A binder for this site on a cupin domain-containing protein from Pseudonocardiaceae faces a mixed chemical problem: it must cover leucine and aromatic side chains while satisfying the charged and polar groups beside them. All structures are computed, and every outcome is a model's assessment of the interface, untested by experiment.

Target sequence: MPGTRPGRHHPPVGFAVMRKLISAPLVQQAESRGLLKLEGGITWERLTPCDVPGVDFLKITYDVGGASCADGLRQTHNGHEFGYLLSGRLCVTVGFDTTEIGPGDSIYFDSSTPHRLYNPGNEPAVGIWMVHAPFAE

Starting binder: MKRRRRIRIEIEESEGRIPITVYSPGKEVEASFLSLHILRQLLVSLNVNPSEETLRRIYRAVKRLLEEGEGSAVVEDDEIEVTIELIRRRV

Modelled complex:
Amino acid sequence: MPGTRPGRHHPPVGFAVMRKLISAPLVQQAESRGLLKLEGGITWERLTPCDVPGVDFLKITYDVGGASCADGLRQTHNGHEFGYLLSGRLCVTVGFDTTEIGPGDSIYFDSSTPHRLYNPGNEPAVGIWMVHAPFAE
Amino acid sequence: MKRRRRIRIEIEESEGRIPITVYSPGKEVEASFLSLHILRQLLVSLNVNPSEETLRRIYRAVKRLLEEGEGSAVVEDDEIEVTIELIRRRV
Repeated sequence: MPGTRPGRHHPPVGFAVMRKLISAPLVQQAESRGLLKLEGGITWERLTPCDVPGVDFLKITYDVGGASCADGLRQTHNGHEFGYLLSGRLCVTVGFDTTEIGPGDSIYFDSSTPHRLYNPGNEPAVGIWMVHAPFAE
Repeated sequence: MKRRRRIRIEIEESEGRIPITVYSPGKEVEASFLSLHILRQLLVSLNVNPSEETLRRIYRAVKRLLEEGEGSAVVEDDEIEVTIELIRRRV
């Protein structure tokens, strides 16, 4: 199927494609990152200069007491998560295992296992995170 | 029988970014980029945890509206009803 792009909003096709090619730099400048700031004390910044299907490469910040979901809840989703902590501490629960990670530690888990992260420390937890989930059509 | 959660998503295409705002009664959350995982986290922050199937349906509808450049969509299951609109100059 398709060389046809669903949802085209009728810009000149050549112009839109050319702008995308020209504006897809190698470098994501720190001051212009895509941003998600969540209630609960979490900030995610996109580190790729453009959308990369199936991949989120992020700088994460968990404020003190910040959590990925409400206490008592767990998340599950398709994919894999990889993290490297730069500063602070994170408490990580995956399945029945709970551990804390600190600066220089790295972690991997299969996201389909129930999981929750939170900052039990007294300063922001900052890390580099990658979420890989195969893109569905 | 059971009352569904009503969620409204506004998307706005701008150069290099996709401002997206998700509304629930009394709350809103926004991001300046989109992926399936970002959409999940926006909804989770509003205490909405759709099934993987429903989440993908919402995501595909958002992507479809962005590609079409106009319109709206409704995605629903037994627990939630999500209305999605592409806007041009709304905040």

Replacements are made in the binder. Each design is compared with the template, the best design up to that point, beginning with the starting binder.

## Design 1

With Ile38 to Phe and Arg60 to Phe, computed binding goes down. In the first helix, Phe38 keeps isoleucine's contacts with target Leu36 and Trp44, while position 60 remains peripheral. Binder Phe33 loses target Leu58, so the larger ring may disturb neighboring packing. The template stays.

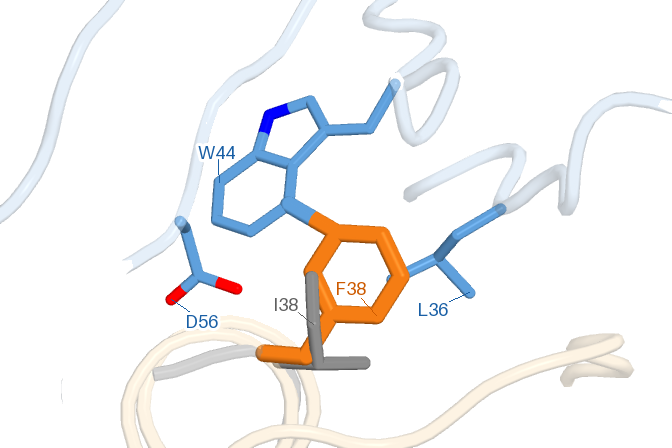
Ile38 to Phe near target Leu36, Trp44 and Asp56, with the old side chain gray, the new orange and target residues blue. Dashes in these pictures mark polar contacts in a single prediction; the discussion ignores those that don't recur across predictions.

## Design 2

Phe33 to Pro, Leu66 to Val and Gly69 to Asp give a large predicted loss, and no reliable pose. Only Phe33, in a loop, had steady contacts, with target Gly34, Leu35, Arg46 and Leu58. Proline lacks its reach and constrains the backbone, making it the likeliest cause.

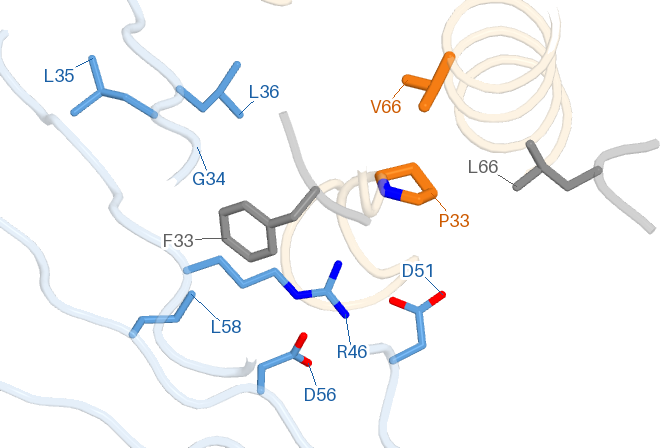
Phe33 to Pro and Leu66 to Val, with target Gly34, Leu35, Arg46 and Leu58.

## Design 3

Gln41 to Leu with Gly69 to His ranks lower, and its placement is uncertain. The template's Gln41 rests against target Trp44 and hydrogen-bonds to target Gln75. Leucine cannot supply that bond, although the loop replacement at 69 may also contribute.

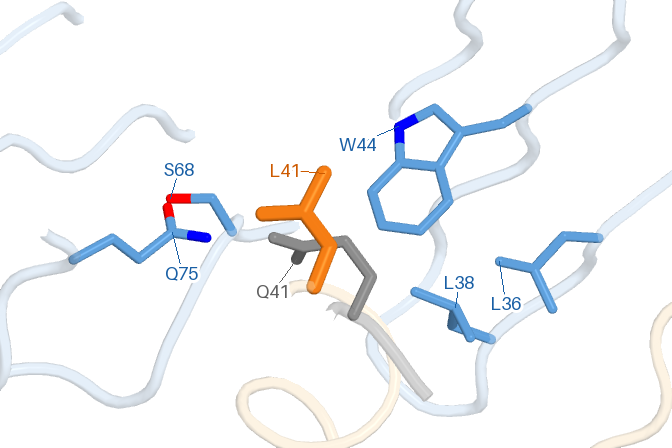
Gln41 to Leu near target Trp44 and Gln75.

## Design 4

Predicted binding is much weaker with Ala31 to Arg, Ser35 to Asp, Gln41 to Leu and Glu67 to Leu. No dependable pose emerges. Binder Ser35 hydrogen-bonded to target Asp56, which would probably repel an aspartate. Arginine may also crowd target Leu36, where Ala31 sat, and Gln41's amide is again missing.

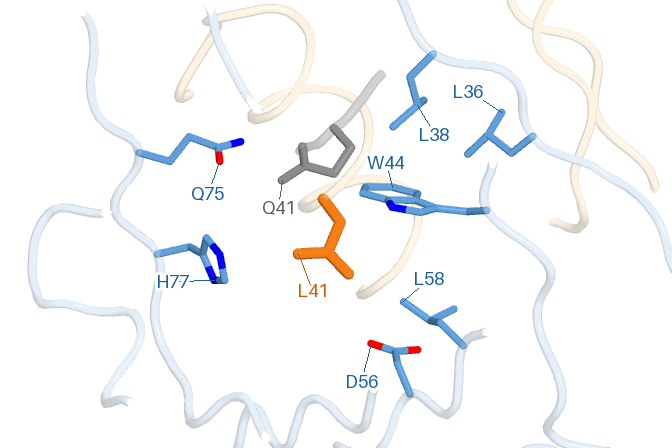
Gln41 to Leu, with target Trp44, Asp56 and Gln75.

## Design 5

Glu15 to Tyr, Phe33 to Val and Glu68 to Ser are predicted to bind far worse, with no settled docking. Neither glutamate had a steady partner. Valine is hydrophobic but probably too short to span target Leu35, Arg46 and Leu58 as the ring does.

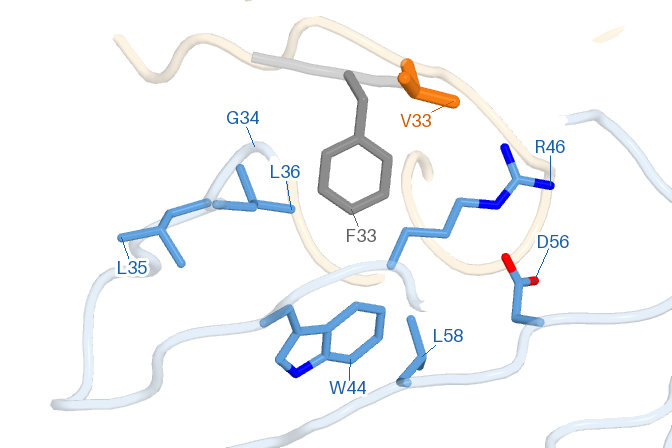
Phe33 to Val near target Leu35, Arg46 and Leu58.

## Design 6

Glu13 to Leu with Leu66 to Lys brings a predicted loss. Neither position, in the first strand and second helix respectively, engages the target steadily before or after, so contacts leave this unexplained.

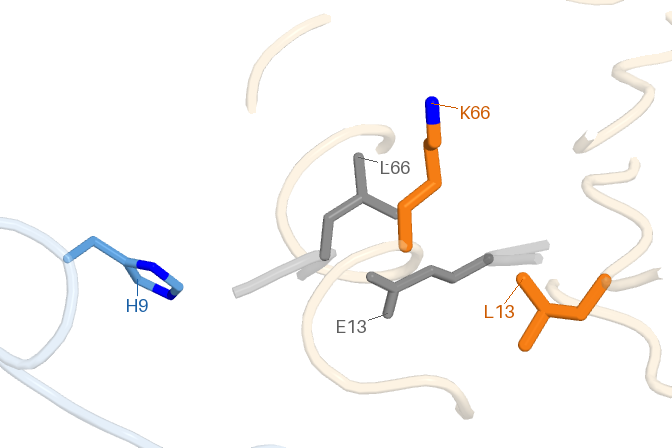
Leu66 to Lys and Glu13 to Leu, with target His9.

## Design 7

Glu13 to Ser with Glu67 to Ile ranks lower. Both remove negative charge, but no lasting contact is made or broken, and the cause is unclear. The starting binder remains the template.

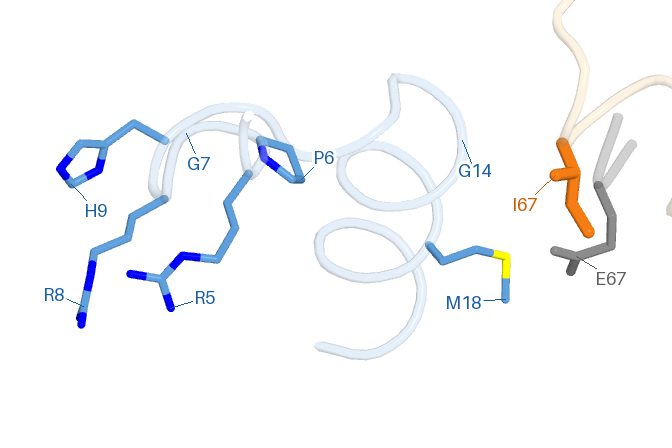
Glu67 to Ile, with target Arg5 through His9, Gly14 and Met18.

## Design 8

With Ile38 to Val, Val44 to Phe and Glu70 to Gly, computed binding goes up. Binder Val44 only grazed the target, whereas Phe44 reaches from the first helix to lie against target Cys69 and Gln75, a plausible source of the gain. Val38 retains target Leu36 and Trp44, and Gly70 has no steady partner.

Elsewhere, binder Glu52 meets target Asn78, binder Arg56 meets target Phe135, and binder Tyr59 hydrogen-bonds to target Asp51. All three replacements enter the template.

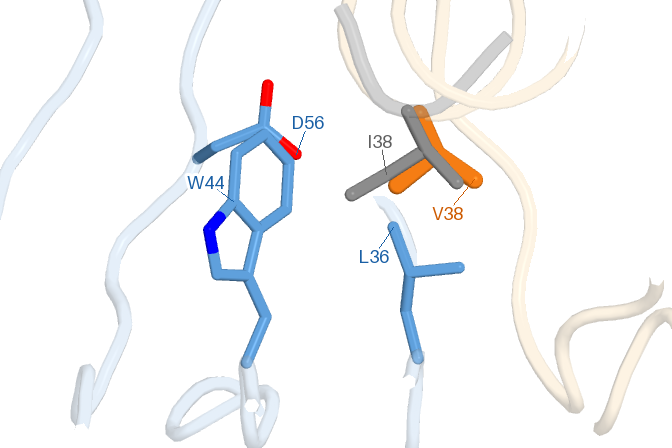
Ile38 to Val near target Leu36, Trp44 and Asp56.

## Design 9

Arg40 to Met with Lys63 to Ser is predicted to bind worse. Methionine preserves arginine's contact with target His77, but serine gives up the salt bridge from the second helix to target Asp51. Either lost positive charge could matter, and the template stands.

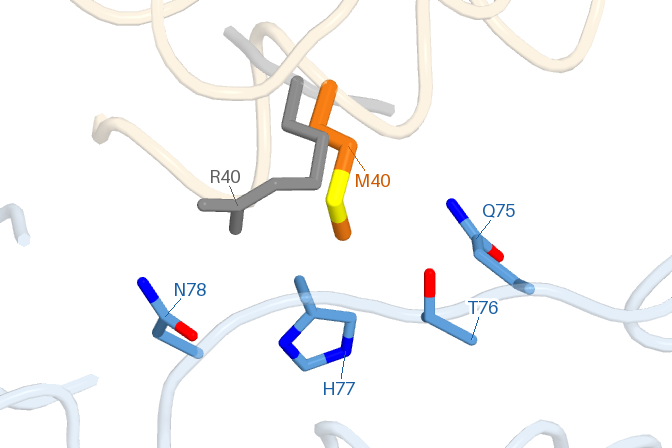
Arg40 to Met beside target His77 and Asn78.

## Design 10

Lys27 to Arg, Ser32 to Thr, Leu42 to Gln and Ser51 to Pro yield a predicted gain. Arg27 keeps the salt bridge to target Glu39, and Thr32 keeps the hydrogen bonds to target Leu35's backbone. Gln42 only brushes target Leu36, which leucine covered, and Pro51 has no steady partner.

The pose shifts: binder Val38, Arg56 and Tyr59 lose target Leu36, Phe135 and Asp51, respectively. These contacts do not explain the gain. All four replacements are carried forward.

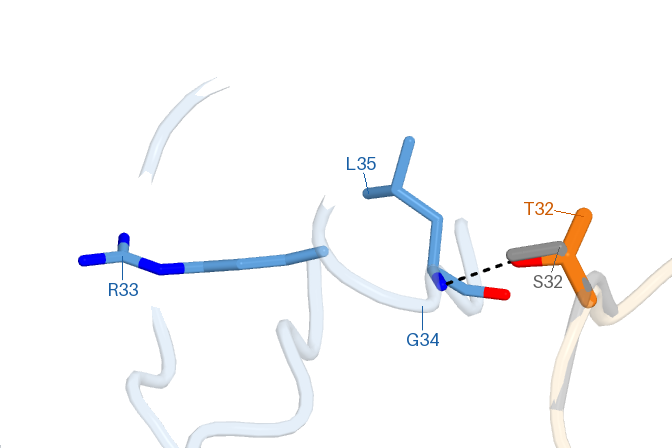
Ser32 to Thr beside target Arg33, Gly34 and Leu35.

## Design 11

Phe33 to Met, Val38 to Arg, Arg56 to Gln and Lys63 to Asn rank far lower and cannot be placed reliably. Positions 56 and 63 are marginal contacts in this template. Likelier causes are the loss of Phe33's ring and a long, charged side chain where Val38 met target Trp44.

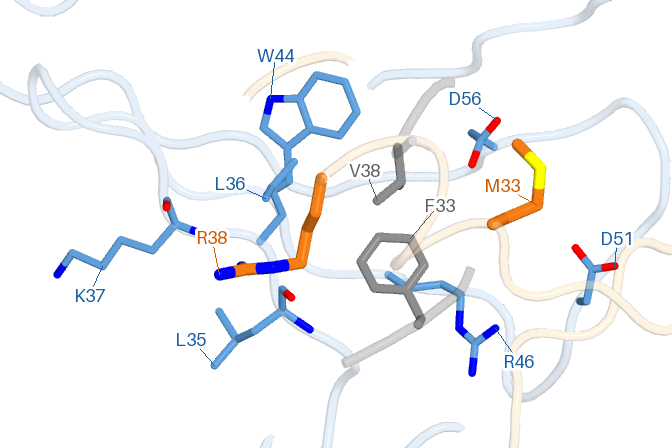
Phe33 to Met and Val38 to Arg, overlaid on the template's pose near target Leu35, Trp44 and Arg46.

## Design 12

Computed binding goes down sharply with Arg27 to Gly, His37 to Asp and Arg56 to Glu, and the pose is unresolved. Glycine cannot form the salt bridge to target Glu39. Binder His37 nestled among target Trp44, His77 and Val131, where a small carboxylate would probably fit poorly and be costly to bury.

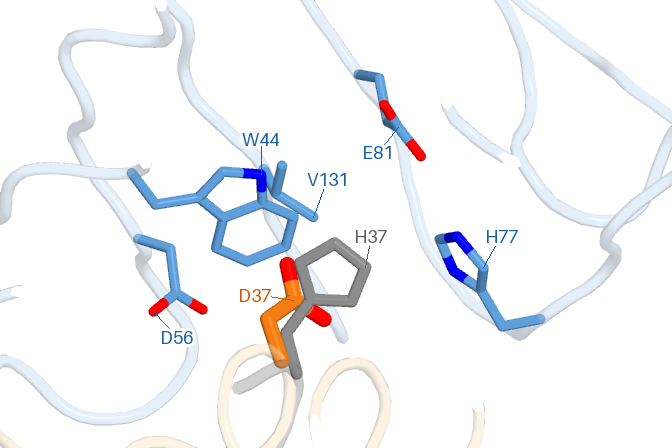
His37 to Asp, overlaid on the template's pose near target Trp44, His77 and Val131.

## Design 13

Ala31 to Tyr, Phe33 to Ile and Phe44 to Tyr produce a large predicted loss, without a trustworthy pose. They add bulk against target Leu36, remove the ring beside target Leu58, and add a hydroxyl near target Cys69 and Gln75. Their effects cannot be separated.

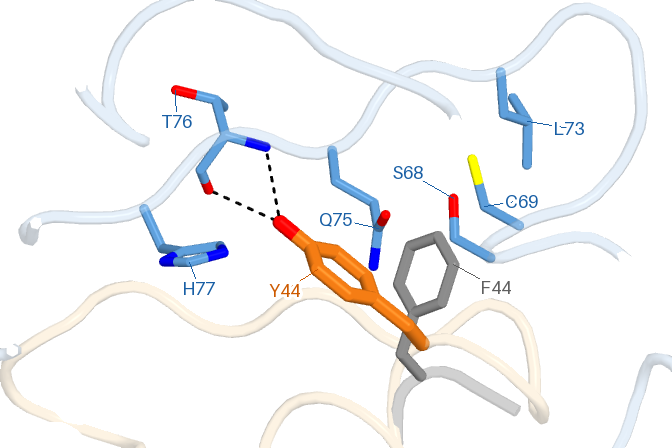
Phe44 to Tyr near target Ser68, Cys69 and Gln75.

## Design 14

Ala31 to Gln, Leu34 to Arg, Arg40 to Thr and Lys63 to Arg are predicted to bind much worse, leaving the docking uncertain. Binder Leu34 and Lys63 only skimmed target Asp51. Glutamine may crowd target Leu36, and threonine may fall short of target His77. The template is still design 10.

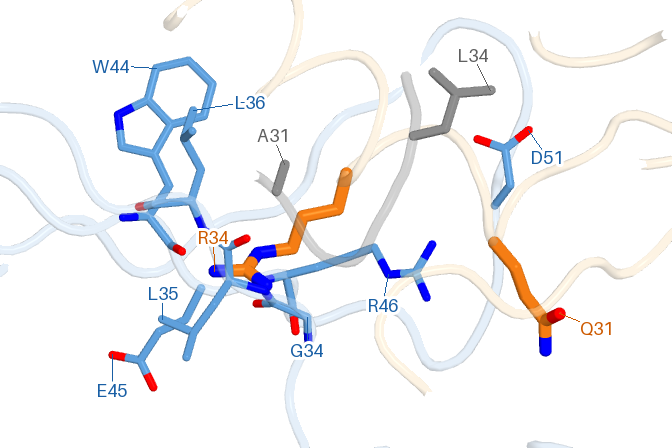
Leu34 to Arg and Ala31 to Gln, overlaid on the template's pose near target Leu36, Arg46 and Asp51.

## Design 15

Predicted binding is stronger with Ser24 to Ala and Pro25 to Ala. These positions, where the second strand enters a loop, have no steady target contact before or after. However, binder Leu36, Arg56 and Tyr59 now gather against target Phe135, suggesting an indirect adjustment of the fit. Both alanines join the template.

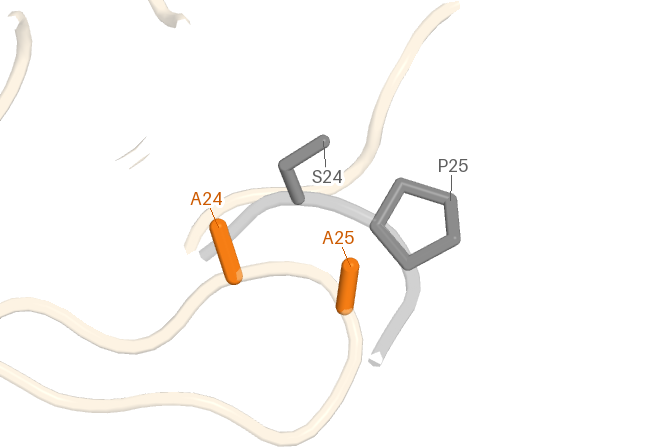
Ser24 to Ala and Pro25 to Ala, with no target residue close enough to draw.

## Design 16

Ser14 to Thr, Arg56 to Glu and Leu66 to Arg leave computed binding about level. Glu56 lies against target Phe135 as arginine did, suggesting that this contact depends little on charge. Thr14 has no steady partner, and Arg66 only grazes target Asp51. The template is retained.

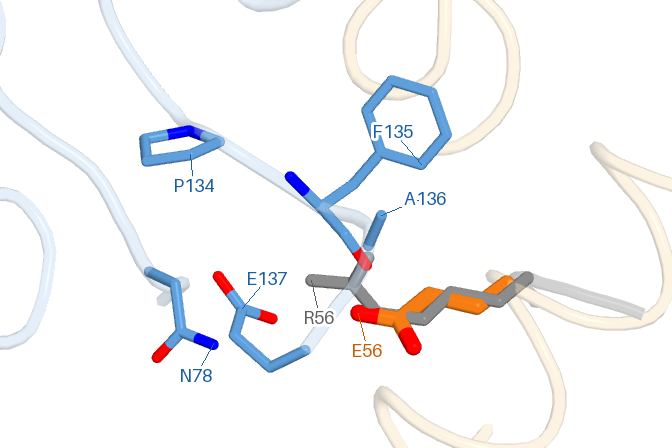
Arg56 to Glu near target Pro134, Phe135 and Ala136.

## Design 17

Thr32 to Ala, Tyr59 to Trp and Gly69 to Ile rank far lower. Ala32 touches target Gly34 and Leu35 and keeps the backbone pairing, but lacks the hydroxyl for the other hydrogen bond to Leu35. Trp59 trades packing against target Phe135 for a hydrogen bond to target Ala136's backbone, while Ile69 has no steady partner. New contacts from binder Phe33 to target Trp44 and binder Glu52 to target Asn78 apparently do not compensate.

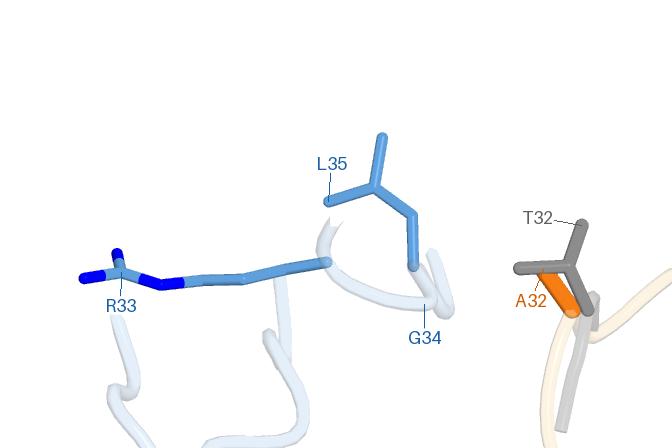
Thr32 to Ala beside target Arg33, Gly34 and Leu35.

## What the predictions favor

Design 15 is the best overall. It is predicted to bind far better than the starting binder, with a confidently modelled interface.

Final binder: MKRRRRIRIEIEESEGRIPITVYAAGREVEATFLSLHVLRQQLFSLNVNPPEETLRRIYRAVKRLLEEGGGSAVVEDDEIEVTIELIRRRV

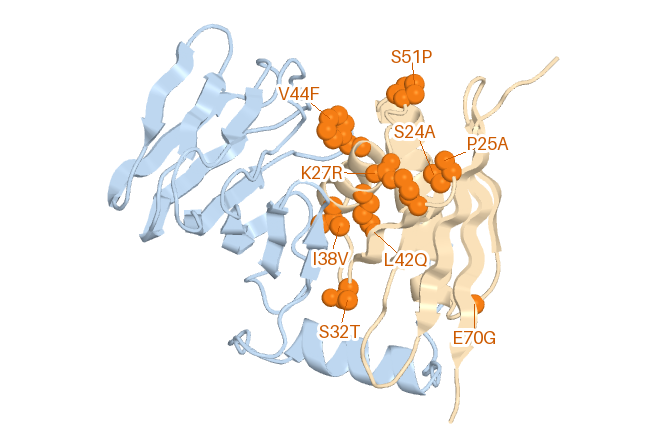
The final complex, with the target pale blue, the binder pale orange and side chains differing from the start as orange spheres.

The predictions favor a binder loop laid along the target's strand, with Ser or Thr at 32 bonding to target Leu35, Phe33 reaching target Arg46 and Leu58, and Ser35 bonding to target Asp56. Just before that loop, they favor a small residue at 31 against target Leu36 and a positive one at 27 opposite target Glu39.

In the first helix, His37, a compact aliphatic residue at 38 and Gln41 surround target Trp44, with Gln41's amide also engaging target Gln75. Arg40 meets target His77, and Phe44 covers target Cys69 and Gln75. Binder Leu36, Tyr59 and a long side chain at 56, of either charge, enclose target Phe135. At the periphery, binder Glu13 and Ile18 touch target Phe15 and Met18.

Because replacements were always made in groups, these preferences remain inferences. The predictions argue against removing the ring at 33, enlarging 31 or 38, placing acids at 35 or 37, and discarding the hydrogen-bonding groups at 32 and 41.